# Side-chain edits to a minibinder against polyketide cyclase

The target, a polyketide cyclase, had the sequence: MPKSLTFEDSINIAAPINQVYALVSDITRTGEWSPVCEKCWWDEDEGPVVGAHFTGRNVTPERTWETRSEVIVAEPNRCFGWSVTDGNVKWIYSMEPLEEGTVLTESWEFTPKGQRFFHDKFGDKSIEEIEKRRLAAITGIPETLVAIQRILEVE

The starting design, a 64-residue minibinder, had the sequence: QRRRGRRRLSELMAEALIALMRRAGMTDGEIEAVLEELRSNGVEVDDDQEFVAVVRRVRRAAQR

Predicted structure:
Amino acid sequence: MPKSLTFEDSINIAAPINQVYALVSDITRTGEWSPVCEKCWWDEDEGPVVGAHFTGRNVTPERTWETRSEVIVAEPNRCFGWSVTDGNVKWIYSMEPLEEGTVLTESWEFTPKGQRFFHDKFGDKSIEEIEKRRLAAITGIPETLVAIQRILEVE
Amino acid sequence: QRRRGRRRLSELMAEALIALMRRAGMTDGEIEAVLEELRSNGVEVDDDQEFVAVVRRVRRAAQR
């Protein structure tokens, strides 16, 4: 059984932890910082609570697609995270206070379930397709963290 | 040979870096200059640790 693929990065933000949590848990603002998500919306007028579902419309020069996600952790001022496509991929924001601000970590996990889904879907090309997603996480997470920092340090 | 798996992995890394630099608003000329600098300094984009380091270097440059 393959191990999860993971990547995470962190950034210091000159903003109180409650403001950091409020921003990253508001998935409707995701388009302001995500390199690929144009917009996200709650499926049923839900809020950032465990079990809530949301949809994202993602856009790159090559593709437009929708993803469906379920909130799996929502602990104010500590962590907020979701599962994409029934646990194939997990994203988590976690945060800790500093003397002057907050450290924010964004974590990505491509689970064994997600990798098996890719093997079933892509066959011989699955290794390449999985690697594309891993490289996208490695490049996109630092970019996302900088964007979030800019928003919070301006507001 | 250029069809070896190592070469294919390196191409995917280069493509990811180019996409990152384009999203950061860099022109084709600026992107090529960064890639040429990496090559001339002996940085190879076919190792995960070196890839992460390059990504962080490019991110810092884009912040400035």

The site lay mainly along a target helix, where L135, I138, T139 and P142 formed a largely nonpolar patch bordered by the charged E128, E131, K132, R134 and E143. Target F7 and D9 on a strand, and P35 on a loop, flanked this patch. The binder faced it chiefly with its first and third helices.

Every structure and binding outcome here was computed by a predictive model, and none was measured. Each mutant was made from the best sequence so far, called the working design, and its edits were kept only if it outperformed that design in silico.

## L20→R

Binder L20, on the first helix, rested against target T139. Replacing it with arginine greatly reduced predicted binding. The mutant could not be placed reliably on the target, probably because a long, charged side chain was poorly accommodated so close to the nonpolar patch.

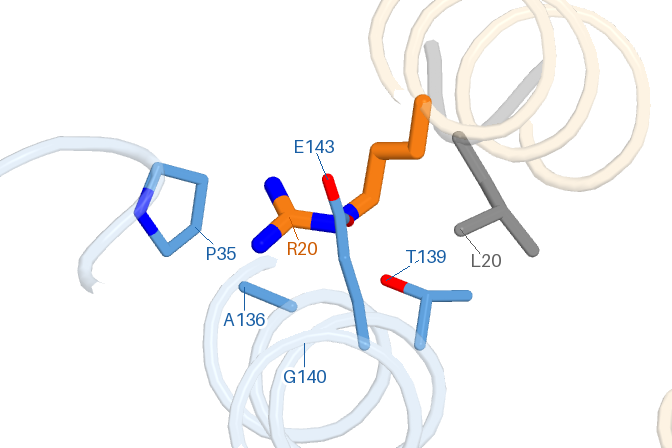
L20→R near target T139 and E143, with the old side chain in gray, the new one in orange and target residues in blue. These views use one predicted model apiece and draw its polar contacts as dashes; some don't hold up in repeat predictions, and the text doesn't count them.

## M13→Q

Binder M13, a first-helix residue touching target L135, became glutamine. The mutant outperformed the working design in silico and replaced it. Q13 still lay against L135, so the contacts did not explain the gain. A polar side chain of similar length may have suited a partly exposed position better.

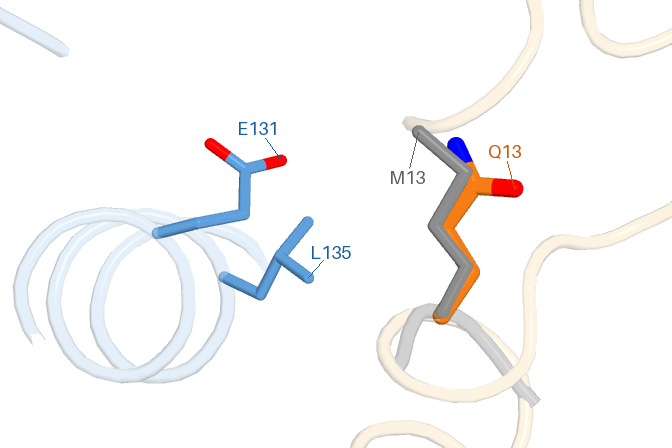
M13→Q beside target E131 and L135.

## F51→K

On the binder's third helix, F51 covered target L135, I138 and T139. With lysine in its place, predicted affinity decreased sharply, and no dependable arrangement of the complex emerged. The edit likely removed a broad hydrophobic contact while pushing a charge into the middle of the patch.

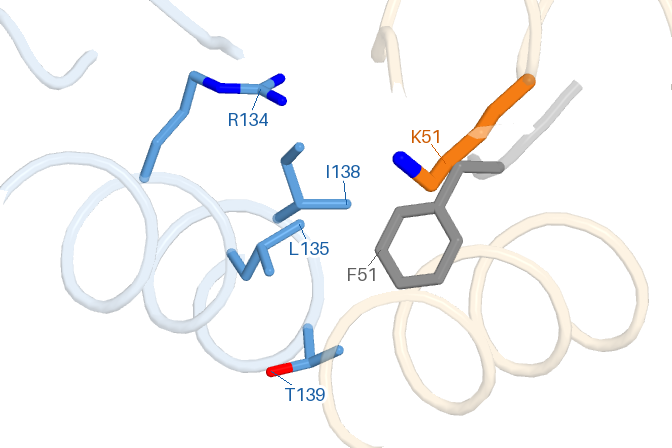
F51→K facing target L135, I138 and T139.

## L12→W, R23→F, F51→I and Q63→D

Four binder residues were edited together. L12, which lay along target E128, E131 and K132, became tryptophan, and R23, which touched target P35 and formed a salt bridge with E143, became phenylalanine. F51, over the nonpolar patch, became isoleucine, and Q63, which grazed target V146, became aspartate.

The mutant underperformed by a wide margin in silico and had no reliable binding mode. Losing both the salt bridge and the central ring was a plausible cause, but no edit could be singled out.

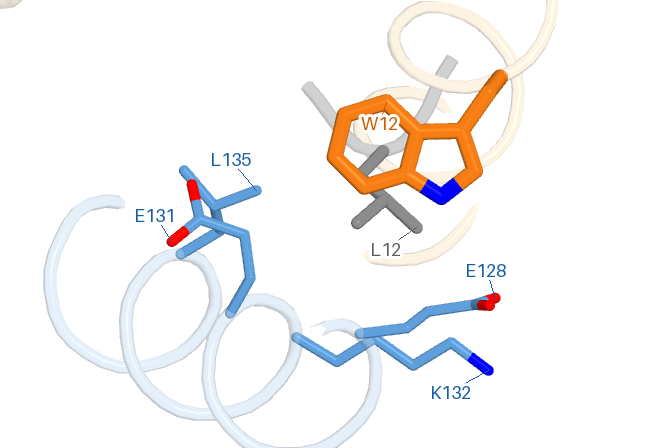
L12→W near target E128, E131 and K132, with the mutant superimposed on the earlier design's pose.

## A16→I

The small A16 of the binder's first helix sat against target L135. Isoleucine there was predicted to diminish binding severely, and the binder's placement became uncertain. The helices probably approached too closely at this point to admit a branched side chain in place of a methyl group.

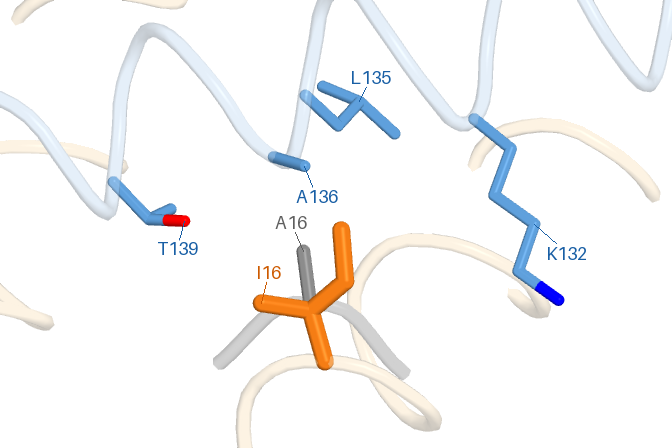
A16→I opposite target L135, A136 and T139.

## Q63→K

Binder Q63, at the end of the third helix and in marginal contact with target V146, was changed to lysine. Predicted binding was essentially unchanged, and the edit was dropped. K63 found no lasting partner on the target, suggesting that its charge stayed in solvent.

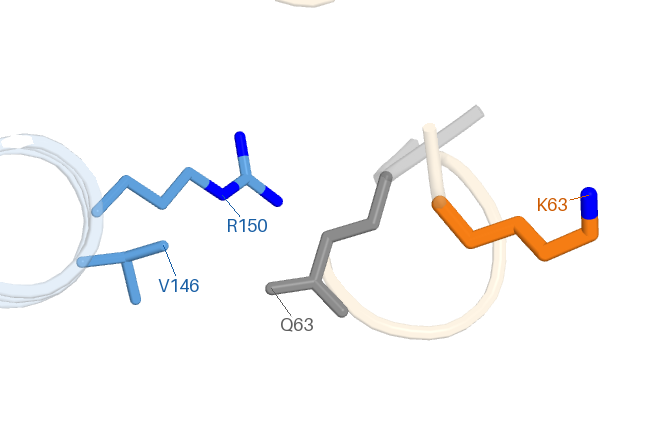
Q63→K near target V146 and R150.

## R59→L

Leucine replaced binder R59 on the third helix. This arginine had paired with target D9 in the starting design, but in the working design it lay against target P142 and V146.

Predicted affinity increased, and the edit was carried forward. L59 contacted target P142 and E143, while binder V55 also reached P142. A compact hydrophobic side chain probably fitted the proline ring better and let the helix settle against it.

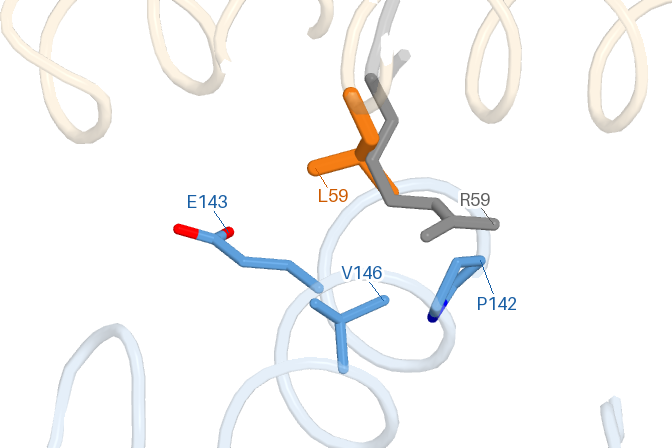
R59→L beside target P142, E143 and V146.

## R23→V

Binder R23, on the first helix, leaned on target P35 and formed a salt bridge with E143. Its replacement by valine reduced predicted binding. V23 touched both target residues but could not pair with the carboxylate, which suggested that the charge mattered beyond simple contact.

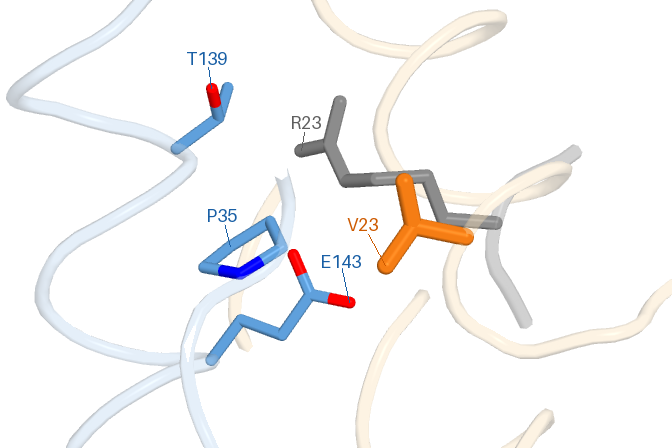
R23→V near target P35 and E143.

## A16→L, R23→D, L59→Y and Q63→E

In the binder's first helix, leucine replaced A16, now only brushing target L135 and T139, and aspartate replaced R23, the partner of target P35 and E143. In the third, tyrosine replaced L59, which met target P142 and E143, and glutamate replaced Q63, now against target R150.

Predicted binding was greatly reduced, with no trustworthy placement of the binder. Crowding at position 16 and repulsion between D23 and target E143 would fit the earlier single edits, although neither was isolated here.

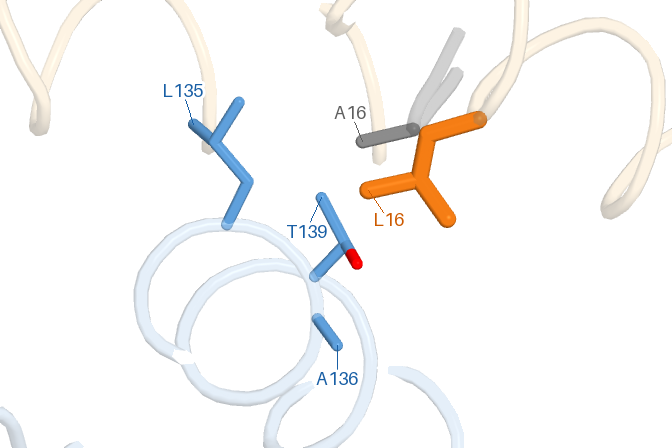
A16→L opposite target L135, A136 and T139.

## V52→L

Binder V52, which touched target F7 from the third helix, was lengthened to leucine. Predicted affinity stayed about level, so the working design kept valine. L52 reached target P142 as well as F7, but the added contact brought no evident benefit.

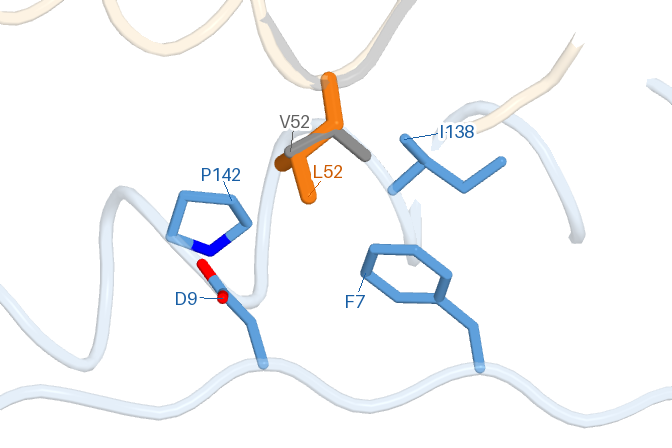
V52→L near target F7 and P142.

## R23→A

Binder R23, in contact with target P35 and paired with E143, was shortened to alanine. This mutant underperformed in silico. A23 scarcely reached either residue, and, as with valine, the missing salt bridge was the likely cost.

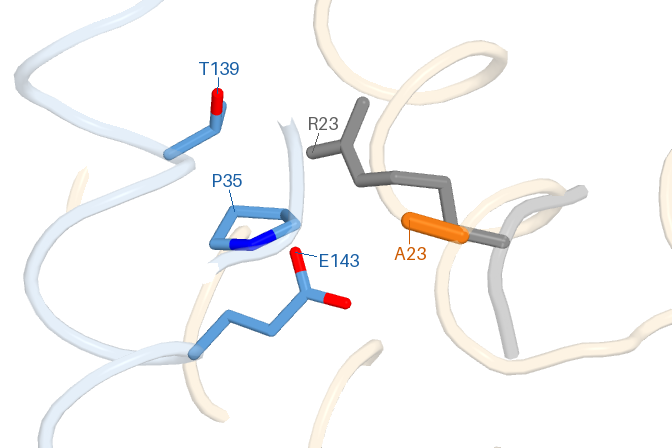
R23→A near target P35 and E143.

## A16→P, L20→I, R23→A and V55→I

Binder A16, lightly touching target L135 and T139, became proline, and R23, at target P35 and E143, became alanine. Isoleucine replaced both binder L20, by now against target E143, and binder V55, against target T139 and P142.

The combination was predicted to diminish binding greatly. P16 met target T139, I20 retained E143 and I55 added I138, while A23 lost steady contact. Because R23→A alone had cost less, the other edits probably contributed, perhaps through proline distorting the first helix.

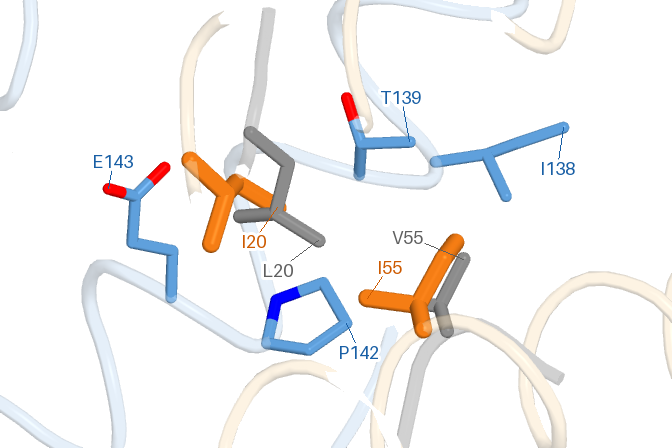
V55→I and L20→I with target I138, T139, P142 and E143.

## L12→V, R23→N, L59→V and Q63→E

Valine replaced binder L12, along target E128, E131 and K132, and binder L59, on target P142 and E143. Binder R23, paired with E143, became asparagine, and Q63, beside target R150, became glutamate.

Predicted affinity decreased steeply. V12 now touched target K132 and L135, N23 kept only P35, V59 added V146, and E63 met V146 instead of R150. The lost salt bridge and shorter hydrophobic side chains may have acted together, but their shares could not be separated.

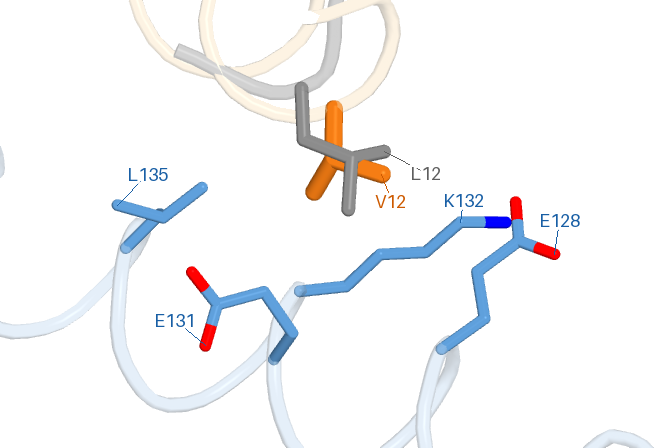
L12→V among target E128, E131, K132 and L135.

## R8→T, L12→R, Q49→A and A53→E

Arginine replaced binder L12 at target E128, E131 and K132. The other edits fell on binder residues without persistent target contacts: loop residue R8 became threonine, and third-helix Q49 and A53 became alanine and glutamate.

Predicted binding was about the same, and none of the edits was kept. R12 lay against target E128 and E131, while the other three remained uninvolved. Arginine was presumably tolerated because its long, positive side chain suited this acidic edge, though offsetting effects were possible.

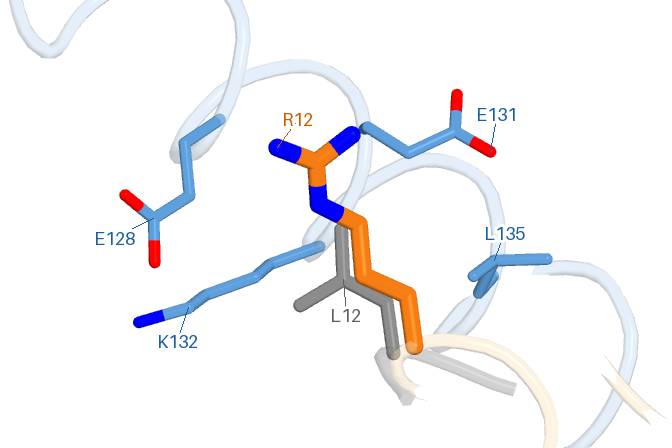
L12→R among target E128, E131, K132 and L135.

## R23→Y

Tyrosine took the place of binder R23 at target P35 and E143, and predicted binding was reduced. Y23 contacted target S34, P35 and E143 and formed a hydrogen bond to the S34 backbone. These interactions apparently did not make up for the salt bridge, in keeping with the valine and alanine mutants.

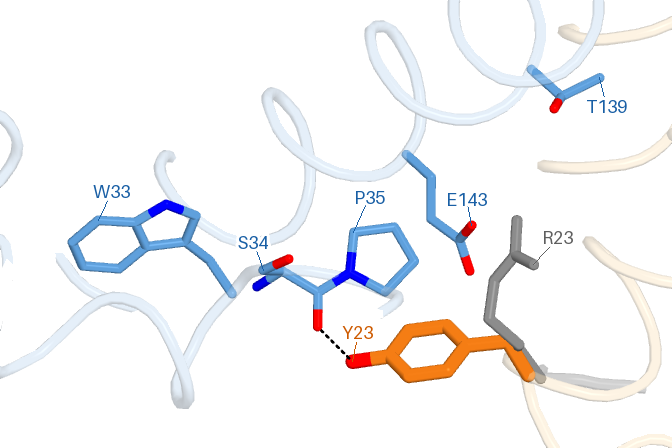
R23→Y beside target S34, P35 and E143.

## E11→P, E15→Q, D47→N and V52→L

Three acidic binder residues with no stable target contact were replaced: first-helix E11 and E15 by proline and glutamine, and loop residue D47 by asparagine. Binder V52, on target F7, became leucine.

Predicted binding was improved, and this mutant became the working design. L52 spanned target F7 and P142, Q15 grazed target K132, and P11 and N47 stayed out of contact. Since V52→L alone had been neutral, the gain probably required at least one other edit. Removing negative charge may have eased the approach to an acid-rich site, or proline may have stabilized the start of the first helix.

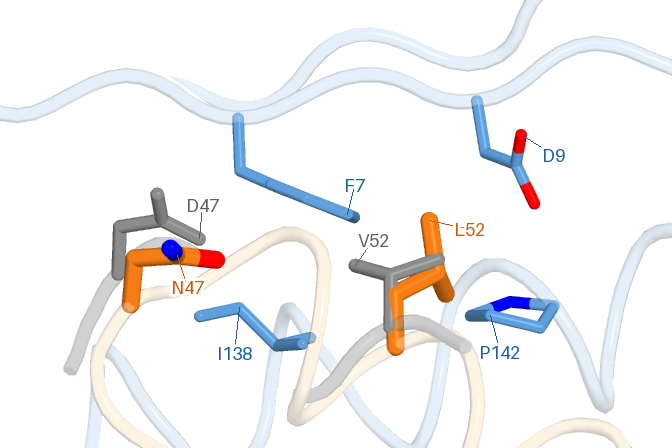
V52→L and D47→N with target F7, D9, I138 and P142.

## L12→D, R23→N, R56→P and Q63→R

Binder L12, along target E128, E131 and K132, became aspartate, and Q63, against target R150, became arginine. Binder R23 and R56, which formed salt bridges with target E143 and D9, became asparagine and proline, respectively.

The mutant underperformed severely in silico, and its position on the target was unresolved. The edits removed both bridging arginines, put like charges near each other and introduced proline within the third helix, any of which could have contributed.

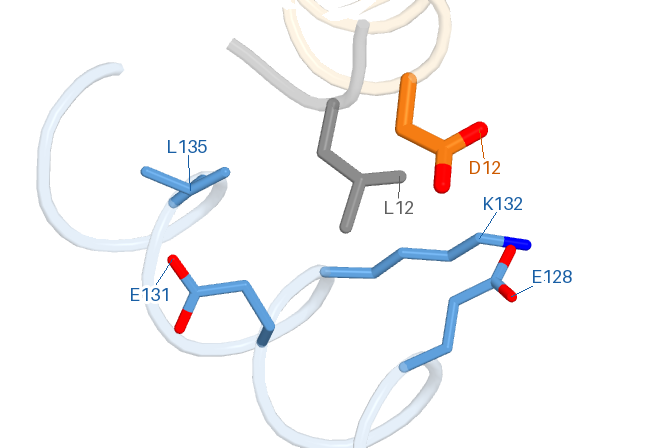
L12→D near target E128, E131 and K132, with the mutant superimposed on the earlier design's pose.

## S10→T

Binder S10, a loop residue just before the first helix with no sustained target contact, became threonine. Predicted binding was effectively unchanged, and serine was retained. T10 did not engage the target either, as might be expected of a conservative edit outside the interface.

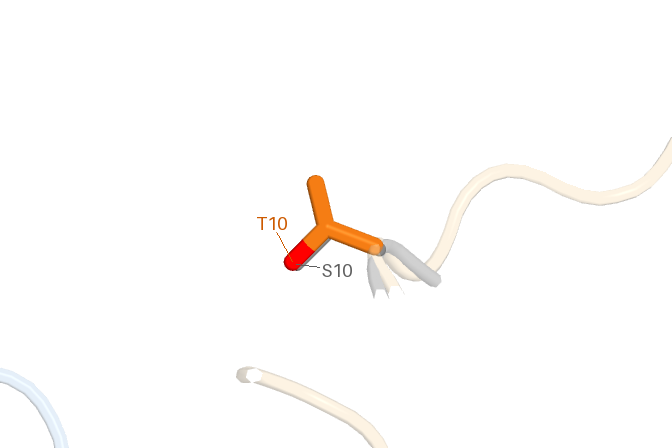
S10→T, with no target residue close enough to be drawn.

## The final design and the preferences of the site

The best design overall carried E11→P, M13→Q, E15→Q, D47→N, V52→L and R59→L. It far outperformed the starting design in silico, and its interface was predicted with confidence.

Its sequence was: QRRRGRRRLSPLQAQALIALMRRAGMTDGEIEAVLEELRSNGVEVDNDQEFLAVVRRVLRAAQR

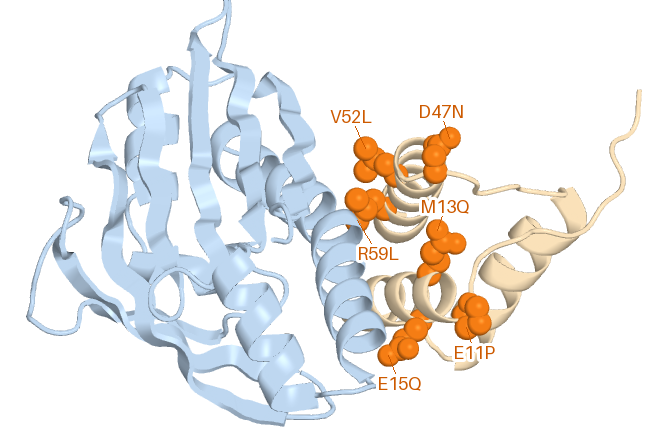
The final complex, with the target in pale blue, the binder in pale orange and side chains that differ from the start as orange spheres.

The predictions favored a hydrophobic center, with binder F51 over target L135, I138 and T139, a small A16 beside L135, and leucine at position 20. Binder L52, V55 and L59 extended this surface around target P142, although only L59 showed a benefit on its own.

At the edges, they favored glutamine over methionine at binder position 13, and arginine at 23 to pair with target E143. Binder D48 and R56 formed salt bridges with target R134 and D9, but neither was tested alone. Position 12 appeared to accept a long side chain, either leucine or arginine, and positions 10 and 63 tolerated the single edits tried. Fewer acidic residues outside the interface may also have helped.

The predictions argued against positive charge at binder positions 20 and 51, added bulk at 16, and any replacement of R23 that gave up its salt bridge, even one that gained other contacts.